The starting design was a 64-residue minibinder with four helices, modelled against non-symbiotic hemoglobin 2 from Brachionus plicatilis.

Target sequence: MGSCSSTDLIDKHDQNSLLSTSDIILLRNSWREIVHQGQEKFAVEFMVRLFTIYPNFKHLWWFLKDVNTEENLRNNSQVLVHGQKMFDAIDKSIYSLEDINSCCFALINLGRIHFKIGVREEHFKLTLNLKPIYEVLTMTLADGLGENFDNKTKNCWKKFLTFIECQMKIGFEKN

Starting binder sequence: SAKEEFEELQKAMMKLHNDPTPEAKQAVLDSVEKIEKYPEEERSKMVGKMGFFYIFLYLFALLN

Predicted starting complex, target first:
């Protein structure tokens, strides 16, 4: 009975916001365009923005604690590596929507795995709360898509990240 | 020790990300099972204390 509790990410329709077939198509088409334009540059810009707007995220990457300017972040090889890992994870997550029931079970299990290794509420606000990721990612997508990043597309990405967060929280909270 | 097991988990996750095989995925899952056997307080402190790369971003790779 996995009803999803709203988080700070969703402000209106979180309890009834399911990914439709048209949402998935729009999500994949917009993502494919970003990958086509150059995944690496967007991955770097995403990480730079994340650490600039949300400096507390930099503490999760303790090896970056002394890297303090946008220029130095942009030139840091570990920023590129971790940005690519994040974008690869996004890519795999979008692909997994082909079988949404299987995707749900995988995400619930992923939440359970987080709990098993000792992730707790004190880590939660920076690891399983996806609002900072959503905000920074949509800025980055807007850069690449320009006028094609309309409100429909932005809402589709909000629904996608909300879906991920909700499924992971179910697994995290239920054992 | 719990520290050694968390270091092994990190290594397994890096291998899975770089070479996503069923064997690499199973190694991550096996490492999680070993960590789960340690006391809850010890696990939670290791997650916070080691600056462990908060790891849901990389565990998306388990969504193969």
């Amino acid at each position: 009975m996995g009803s999803c509790s709203s988080t700070d990410l969703i402000d209106k329709h979180d309890q009834n916001s399911l990914l439709s077939t048209s949402d998935i198509i729009l999500l994949r088409n917009s993502w494919r365009e970003i990958v086509h334009q150059g995944q690496e540059k967007f991955a770097v810009e995403f990480m730079v923005r994340l650490f600039t707007i949300y400096p507390n995220f930099k503490h999760l990457w303790w090896f970056l604690k002394d890297v303090n300017t946008e220029e130095n972040l942009r030139n840091n090889s570990q920023v590129l590596v971790h940005g690519q890992k994040m974008f690869d994870a996004i890519d795999k997550s979008i692909y997994s929507l082909e079988d949404i029931n299987s995707c749900c079970f995988a995400l619930i299990n992923l939440g359970r795995i987080h709990f098993k290794i000792g992730v707790r509420e004190e880590h939660f606000k920076l690891t399983l709360n996806l609002k900072p990721i959503y905000e920074v990612l949509t800025m980055t997508l807007a850069d690449g898509l320009g006028e094609n990043f309309d409100n429909k597309t932005k809402n589709c990405w909000k629904k996608f990240l909300t879906f991920i967060e909700c499924q992971m929280k179910i697994g995290f909270e239920k054992n | 020790s719990a520290k050694e097991e968390f270091e092994e988990l990190q290594k397994a996750m890096m291998k899975l990300h770089n070479d996503p095989t069923p064997e690499a995925k199973q190694a991550v899952l096996d490492s999680v099972e070993k960590i789960e056997k340690y006391p809850e307080e010890e696990r939670s402190k290791m997650v916070g204390k080691m600056g462990f790369f908060y790891i849901f971003l990389y565990l998306f790779a388990l969504l193969n």

The binder's F6, L9, V32 and I35 gathered around target I117, while its M14 and H17 rested against target K85. Helix 3 ran along the target from K116 to H123, with binder E40 forming a salt bridge to target R120. Helix 4 laid mostly hydrophobic side chains against target W61, A89, L107, L110 and T127.

All structures here were predicted, and every change in binding came from a computational assessment of them rather than a measurement. Each variant was made from the best design so far, called the baseline, and mutations always refer to the binder.

## Variant 1: H17F

H17F was predicted to boost binding and was carried forward. In helix 1, histidine had touched target K85, whereas phenylalanine also reached M86, plausibly a good partner for a nonpolar ring. The pose shifted as well, bringing binder M14 against target L60 and binder F53 against target F57.

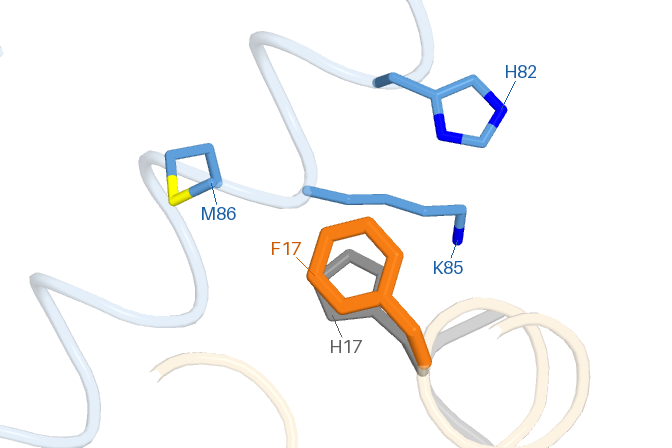
H17F near target H82, K85 and M86, with the old binder laid onto the new pose, the old side chain gray, the new one orange and target residues blue. Only one of the repeated predictions is pictured each time, with dashes for its possible hydrogen bonds; the text goes by what most predictions agree on, which may be fewer bonds.

## Variant 2: F6L+E36R

F6L+E36R ranked far lower than the baseline. Binder F6 had rested on target I117 and binder E36 on target K116, but the variant could not be placed reliably. Arginine beside a lysine may have caused repulsion, and leucine may have covered I117 less well; the pair did not separate these possibilities.

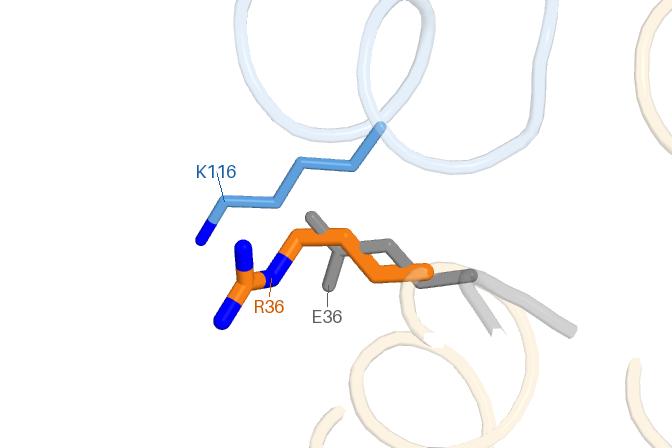
E36R beside target K116.

## Variant 3: V32W

With V32W, computed binding went down sharply. This helix 2 valine had nestled among target I113, K116 and I117, and the tryptophan variant had no dependable pose. The large ring system probably did not fit a space suited to a compact side chain.

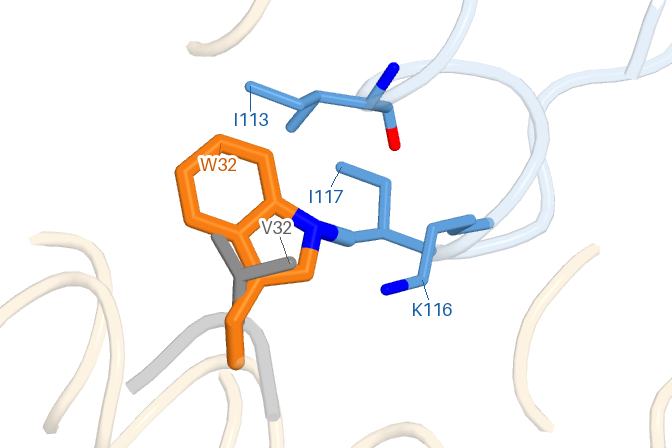
V32W with target I113, K116 and I117.

## Variant 4: Q10A+Y58I

Q10A+Y58I left predicted binding about level and was not kept. Binder Q10 had grazed target H59 and L60, and alanine only brushed W62. Binder Y58 had lightly touched target L60, while isoleucine found no consistent partner. Neither position seemed to contribute much in this pose.

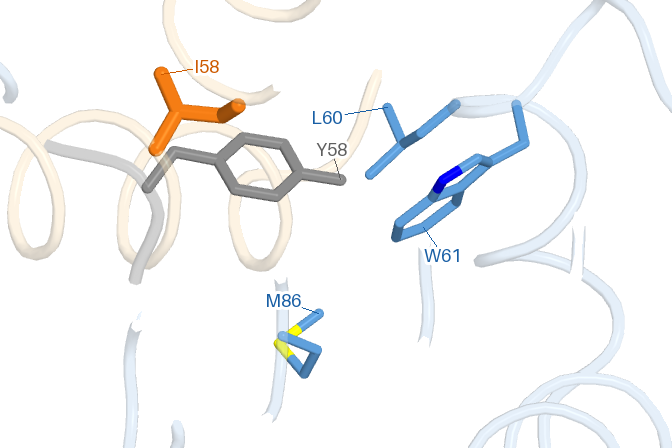
Y58I near target L60, W61 and M86.

## Variant 5: S44H

The predicted effect of S44H was negative. In helix 3, serine had hydrogen-bonded to target E122 and H123, with a backbone bond to H123 as well. Histidine kept the E122 bond and lay against R120, E122 and H123, but no longer bonded to H123. Extra packing, here and elsewhere, apparently did not repay that loss.

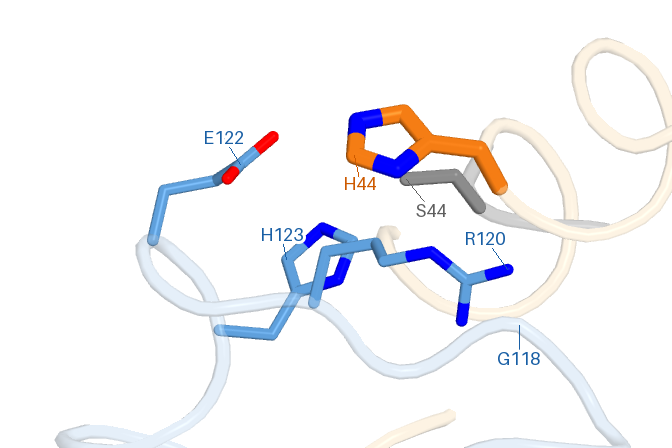
S44H with target R120, E122 and H123.

## Variant 6: E40H+R43H

E40H+R43H was far inferior by the score. Binder E40 had supplied the salt bridge to target R120, while binder R43 had bonded to the backbone of target K116 and leaned on I117. No trustworthy pose emerged with the histidines. Losing the charge pair was a plausible cause, though neither mutation was tested alone.

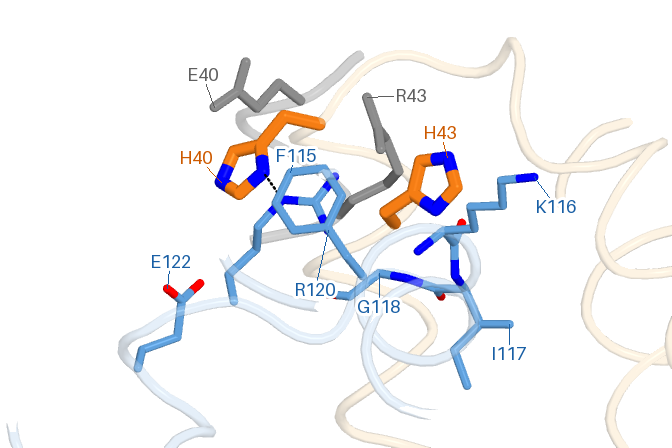
E40H+R43H near target K116, I117 and R120.

## Variant 7: S44K

S44K ranked higher and joined H17F in the baseline. Lysine formed a salt bridge with target E122, where serine had offered a hydrogen bond, and lay along R120 and H123. Unlike histidine, it preserved the backbone bond to H123, so the gain may have come from adding a complementary charge without losing that anchor. Elsewhere, binder M14 and F52 gained target W62 and N56, respectively, while binder F53 left target F57.

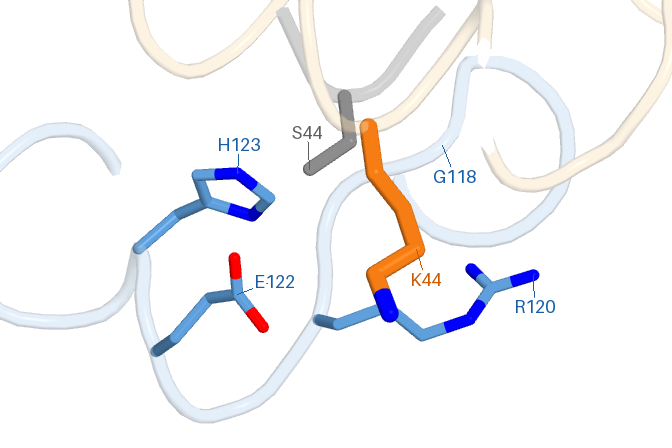
S44K beside target R120, E122 and H123.

## Variant 8: F56R

F56R was predicted to diminish binding. The helix 4 phenylalanine had contacted target M86. In a shifted pose, arginine reached target L110, H114, L130 and M168, among others, and bonded to the backbone from T127 to N129. Burying a charge among largely hydrophobic residues may have cost more than those bonds returned. The recently gained contacts with target W62 and N56 also disappeared.

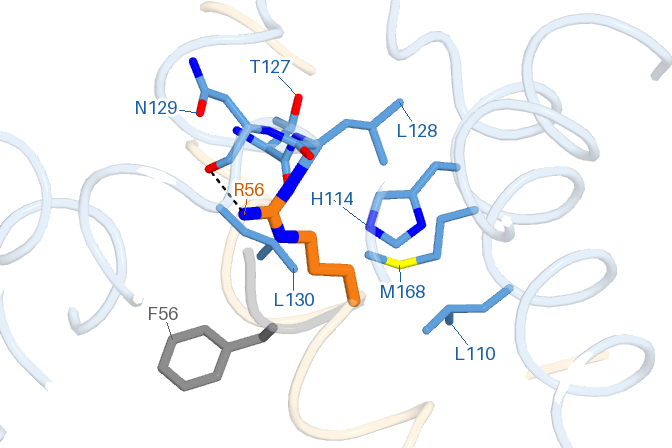
F56R among target L110, H114, T127 to L130, and M168.

## Variant 9: F56I

F56I ranked about even with the baseline, so phenylalanine stayed. Isoleucine exchanged target M86 for L130 and I133, while binder F60 picked up M86. Taken with the arginine result, this suggested that hydrophobic character mattered more here than an aromatic ring.

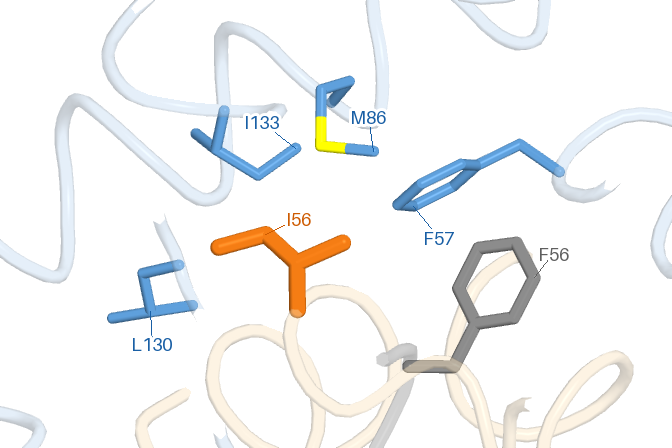
F56I with target F57, M86, L130 and I133, the old binder laid onto the new pose.

## Variant 10: F53Y+Y54H

The predicted effect of F53Y+Y54H was neutral, and neither mutation was retained. Binder F53 had only skimmed target L60, whereas tyrosine settled against N56, F57 and L60. Binder Y54 had covered target H114 and I117, but histidine made no lasting contact. The gain and loss might have cancelled, or both might have mattered little.

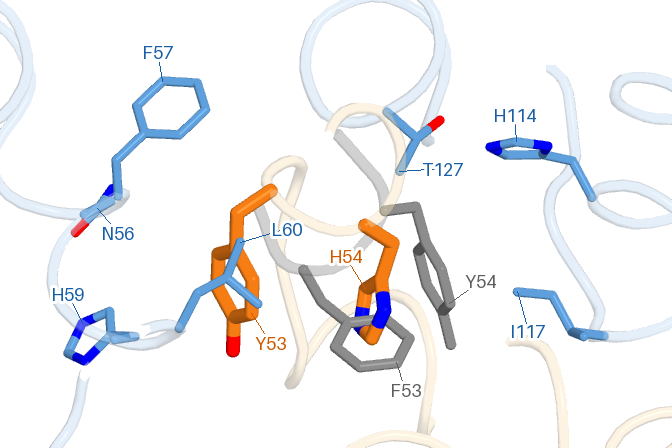
F53Y+Y54H with target N56, F57, L60, H114 and I117.

## Variant 11: R43K

Computed binding hardly moved with R43K, and the baseline stood. Lysine gave up arginine's hydrogen bond to the target K116 backbone, touched I117 and G118, and remained near the like-charged R120. That hydrogen bond therefore looked dispensable.

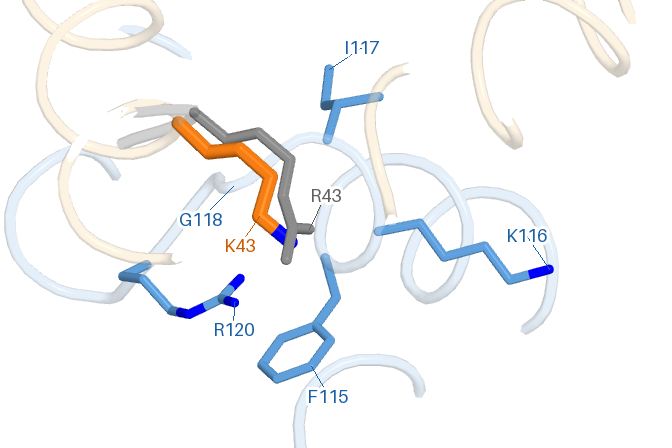
R43K near target K116, I117, G118 and R120.

## Variant 12: L29F+E40P

L29F+E40P had a strongly negative predicted effect. At binder position 29, phenylalanine turned a glancing contact with target I113 into a fuller one. At position 40, proline lost the salt bridge and scarcely reached target R120. That loss, perhaps with distortion of helix 3 by proline, seemed the likelier cause, although L29F could not be cleared.

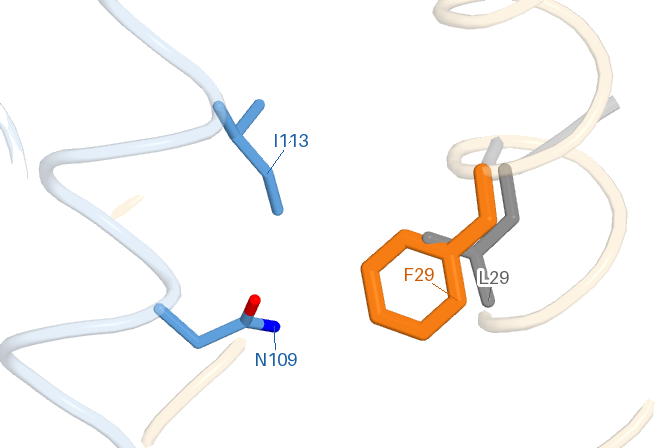
L29F beside target N109 and I113.

## Variant 13: L29V+K44R

L29V+K44R was inferior by the score. Valine lost leucine's faint contact with target I113. Arginine retained lysine's salt bridge to target E122 and backbone bond to H123, but stopped packing against H123 and brought its charge close to R120. Repulsion may have contributed, though the second mutation and a pose shift that shed contacts with target W62 and N56 left the cause uncertain.

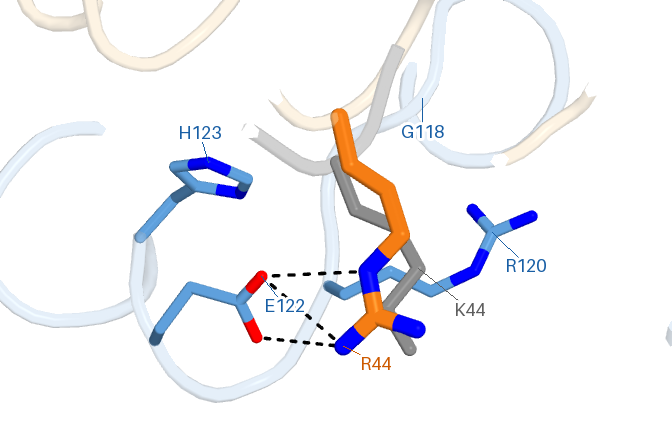
K44R with target R120, E122 and H123.

## Variant 14: F53Y

F53Y alone left computed binding essentially unchanged and was not adopted. The pose shifted, and a marginal contact with target L60 gave way to packing against L126. Tyrosine thus found different partners than in variant 10, with no clear advantage in either case.

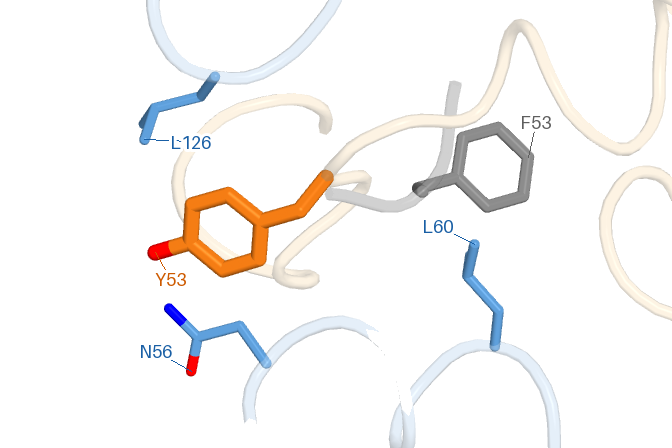
F53Y near target N56, L60 and L126.

## Variant 15: F52G+Y54K

Computed binding went up with F52G+Y54K, and both mutations entered the baseline. Binder F52 had lain against target N56 and F57, whereas glycine just brushed L126 and T127. Position 54 left target H114 and I117, its new lysine lying along L60 and W61 and bonding to the L60 backbone.

In the shifted pose, binder F53 gained target L50 and F57, and binder L29 engaged target I113. Removing a bulky ring may have let helix 4 reseat, with lysine securing it, but the credit belonged to the pair.

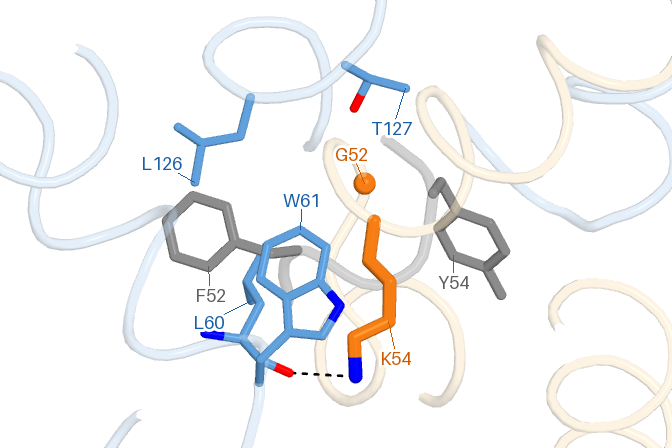
F52G+Y54K with target L60, W61, L126 and T127, the old binder laid onto the new pose.

## Variant 16: L9F

L9F was about equal by the score and was not kept. Phenylalanine contacted target I117 as leucine had, but neighbouring binder F6 lost its own contact there. The larger side chain seemed merely to redistribute the packing.

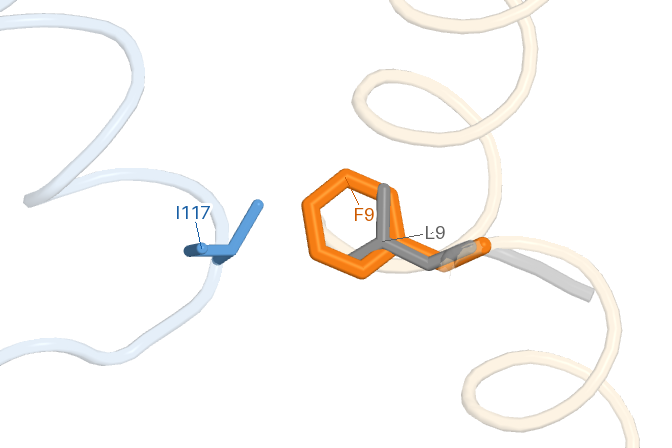
L9F beside target I117.

## Variant 17: F17H

The reversion F17H ranked lower, so F17 remained. Phenylalanine now touched target H82 and K85, while histidine held only K85. This agreed with variant 1: in both settings phenylalanine reached more of the same target helix, which probably explained its advantage.

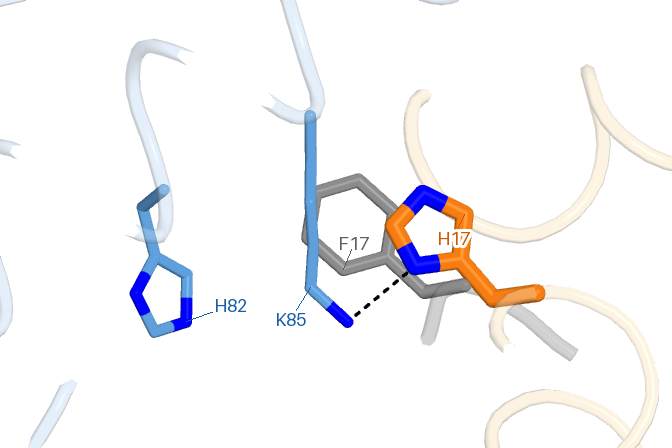
F17H with target H82 and K85.

## Variant 18: M46Q

M46Q made no appreciable difference to predicted binding and was left out. Neither methionine nor glutamine at this helix 3 position touched the target consistently, so the change in polarity had little apparent bearing on the interface.

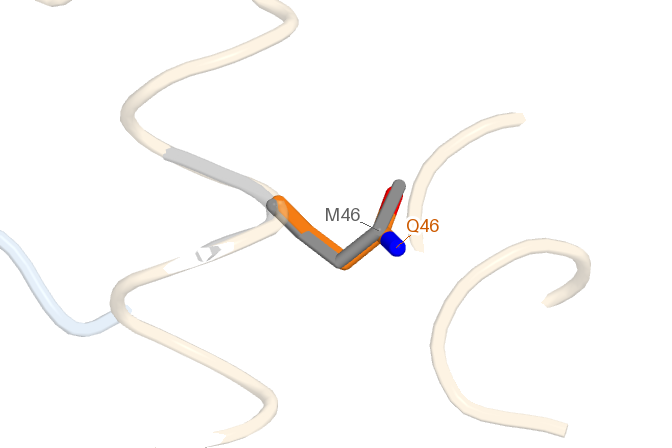
M46Q, with no target residue close enough to draw.

## Variant 19: G52K+Y58R

G52K+Y58R was predicted to diminish binding greatly. Binder G52 had sat just within reach of target L126 and T127. Binder Y58, peripheral in variant 4, had since come to hydrogen-bond with target W61 and H82 and rest against H82. The variant gave no reliable pose, so crowding at position 52, loss of the tyrosine contacts and added positive charge all remained possible causes.

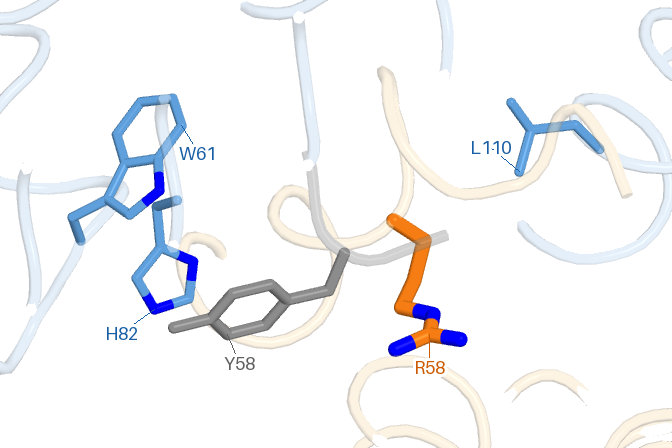
Y58R near target W61, H82 and L110.

## The final design and what the predictions favored

The best design was variant 15, carrying H17F+S44K+F52G+Y54K. It ranked far higher than the start, and its interface was predicted with confidence.

Final binder sequence: SAKEEFEELQKAMMKLFNDPTPEAKQAVLDSVEKIEKYPEEERKKMVGKMGGFKIFLYLFALLN

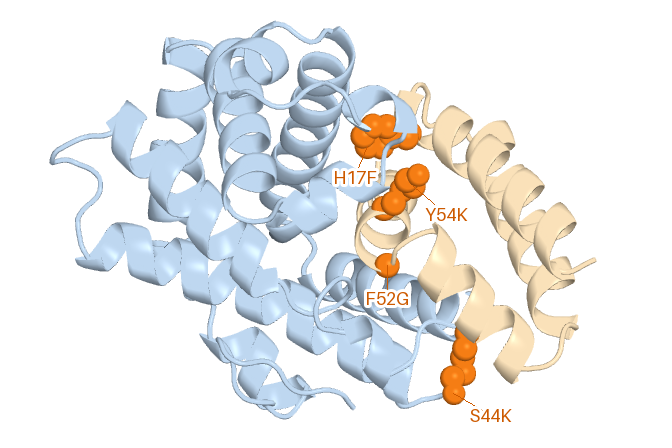
The final complex, with the target pale blue, the binder pale orange and side chains that differ from the start as orange spheres.

The predictions favored a hydrophobic face on helix 4. Binder F53 met target L50, F57, L60 and W61, binder F56 met target L130, I133 and M168, and binder F60 and L63 shared target L110. Position 56 accepted isoleucine as well as phenylalanine. Alongside this face, glycine 52 and lysine 54 were favored as a pair, and Y58 supplied hydrogen bonds.

On helices 1 and 2, position 17 did better with phenylalanine than histidine against target H82 and K85. Nonpolar side chains surrounded target I113 and I117, with a compact valine preferred over tryptophan at position 32. On helix 3, the favored arrangement matched charges: glutamate 40 opposite target R120, and lysine 44 opposite target E122 with its backbone bond to H123 intact.

The predictions argued against great bulk at position 32, histidine at 44 and arginine at 56. More tentatively, since the evidence came from paired mutations, they discouraged replacing E40, adding positive charge beside target K116 or R120, and putting long basic side chains at binder positions 52 and 58.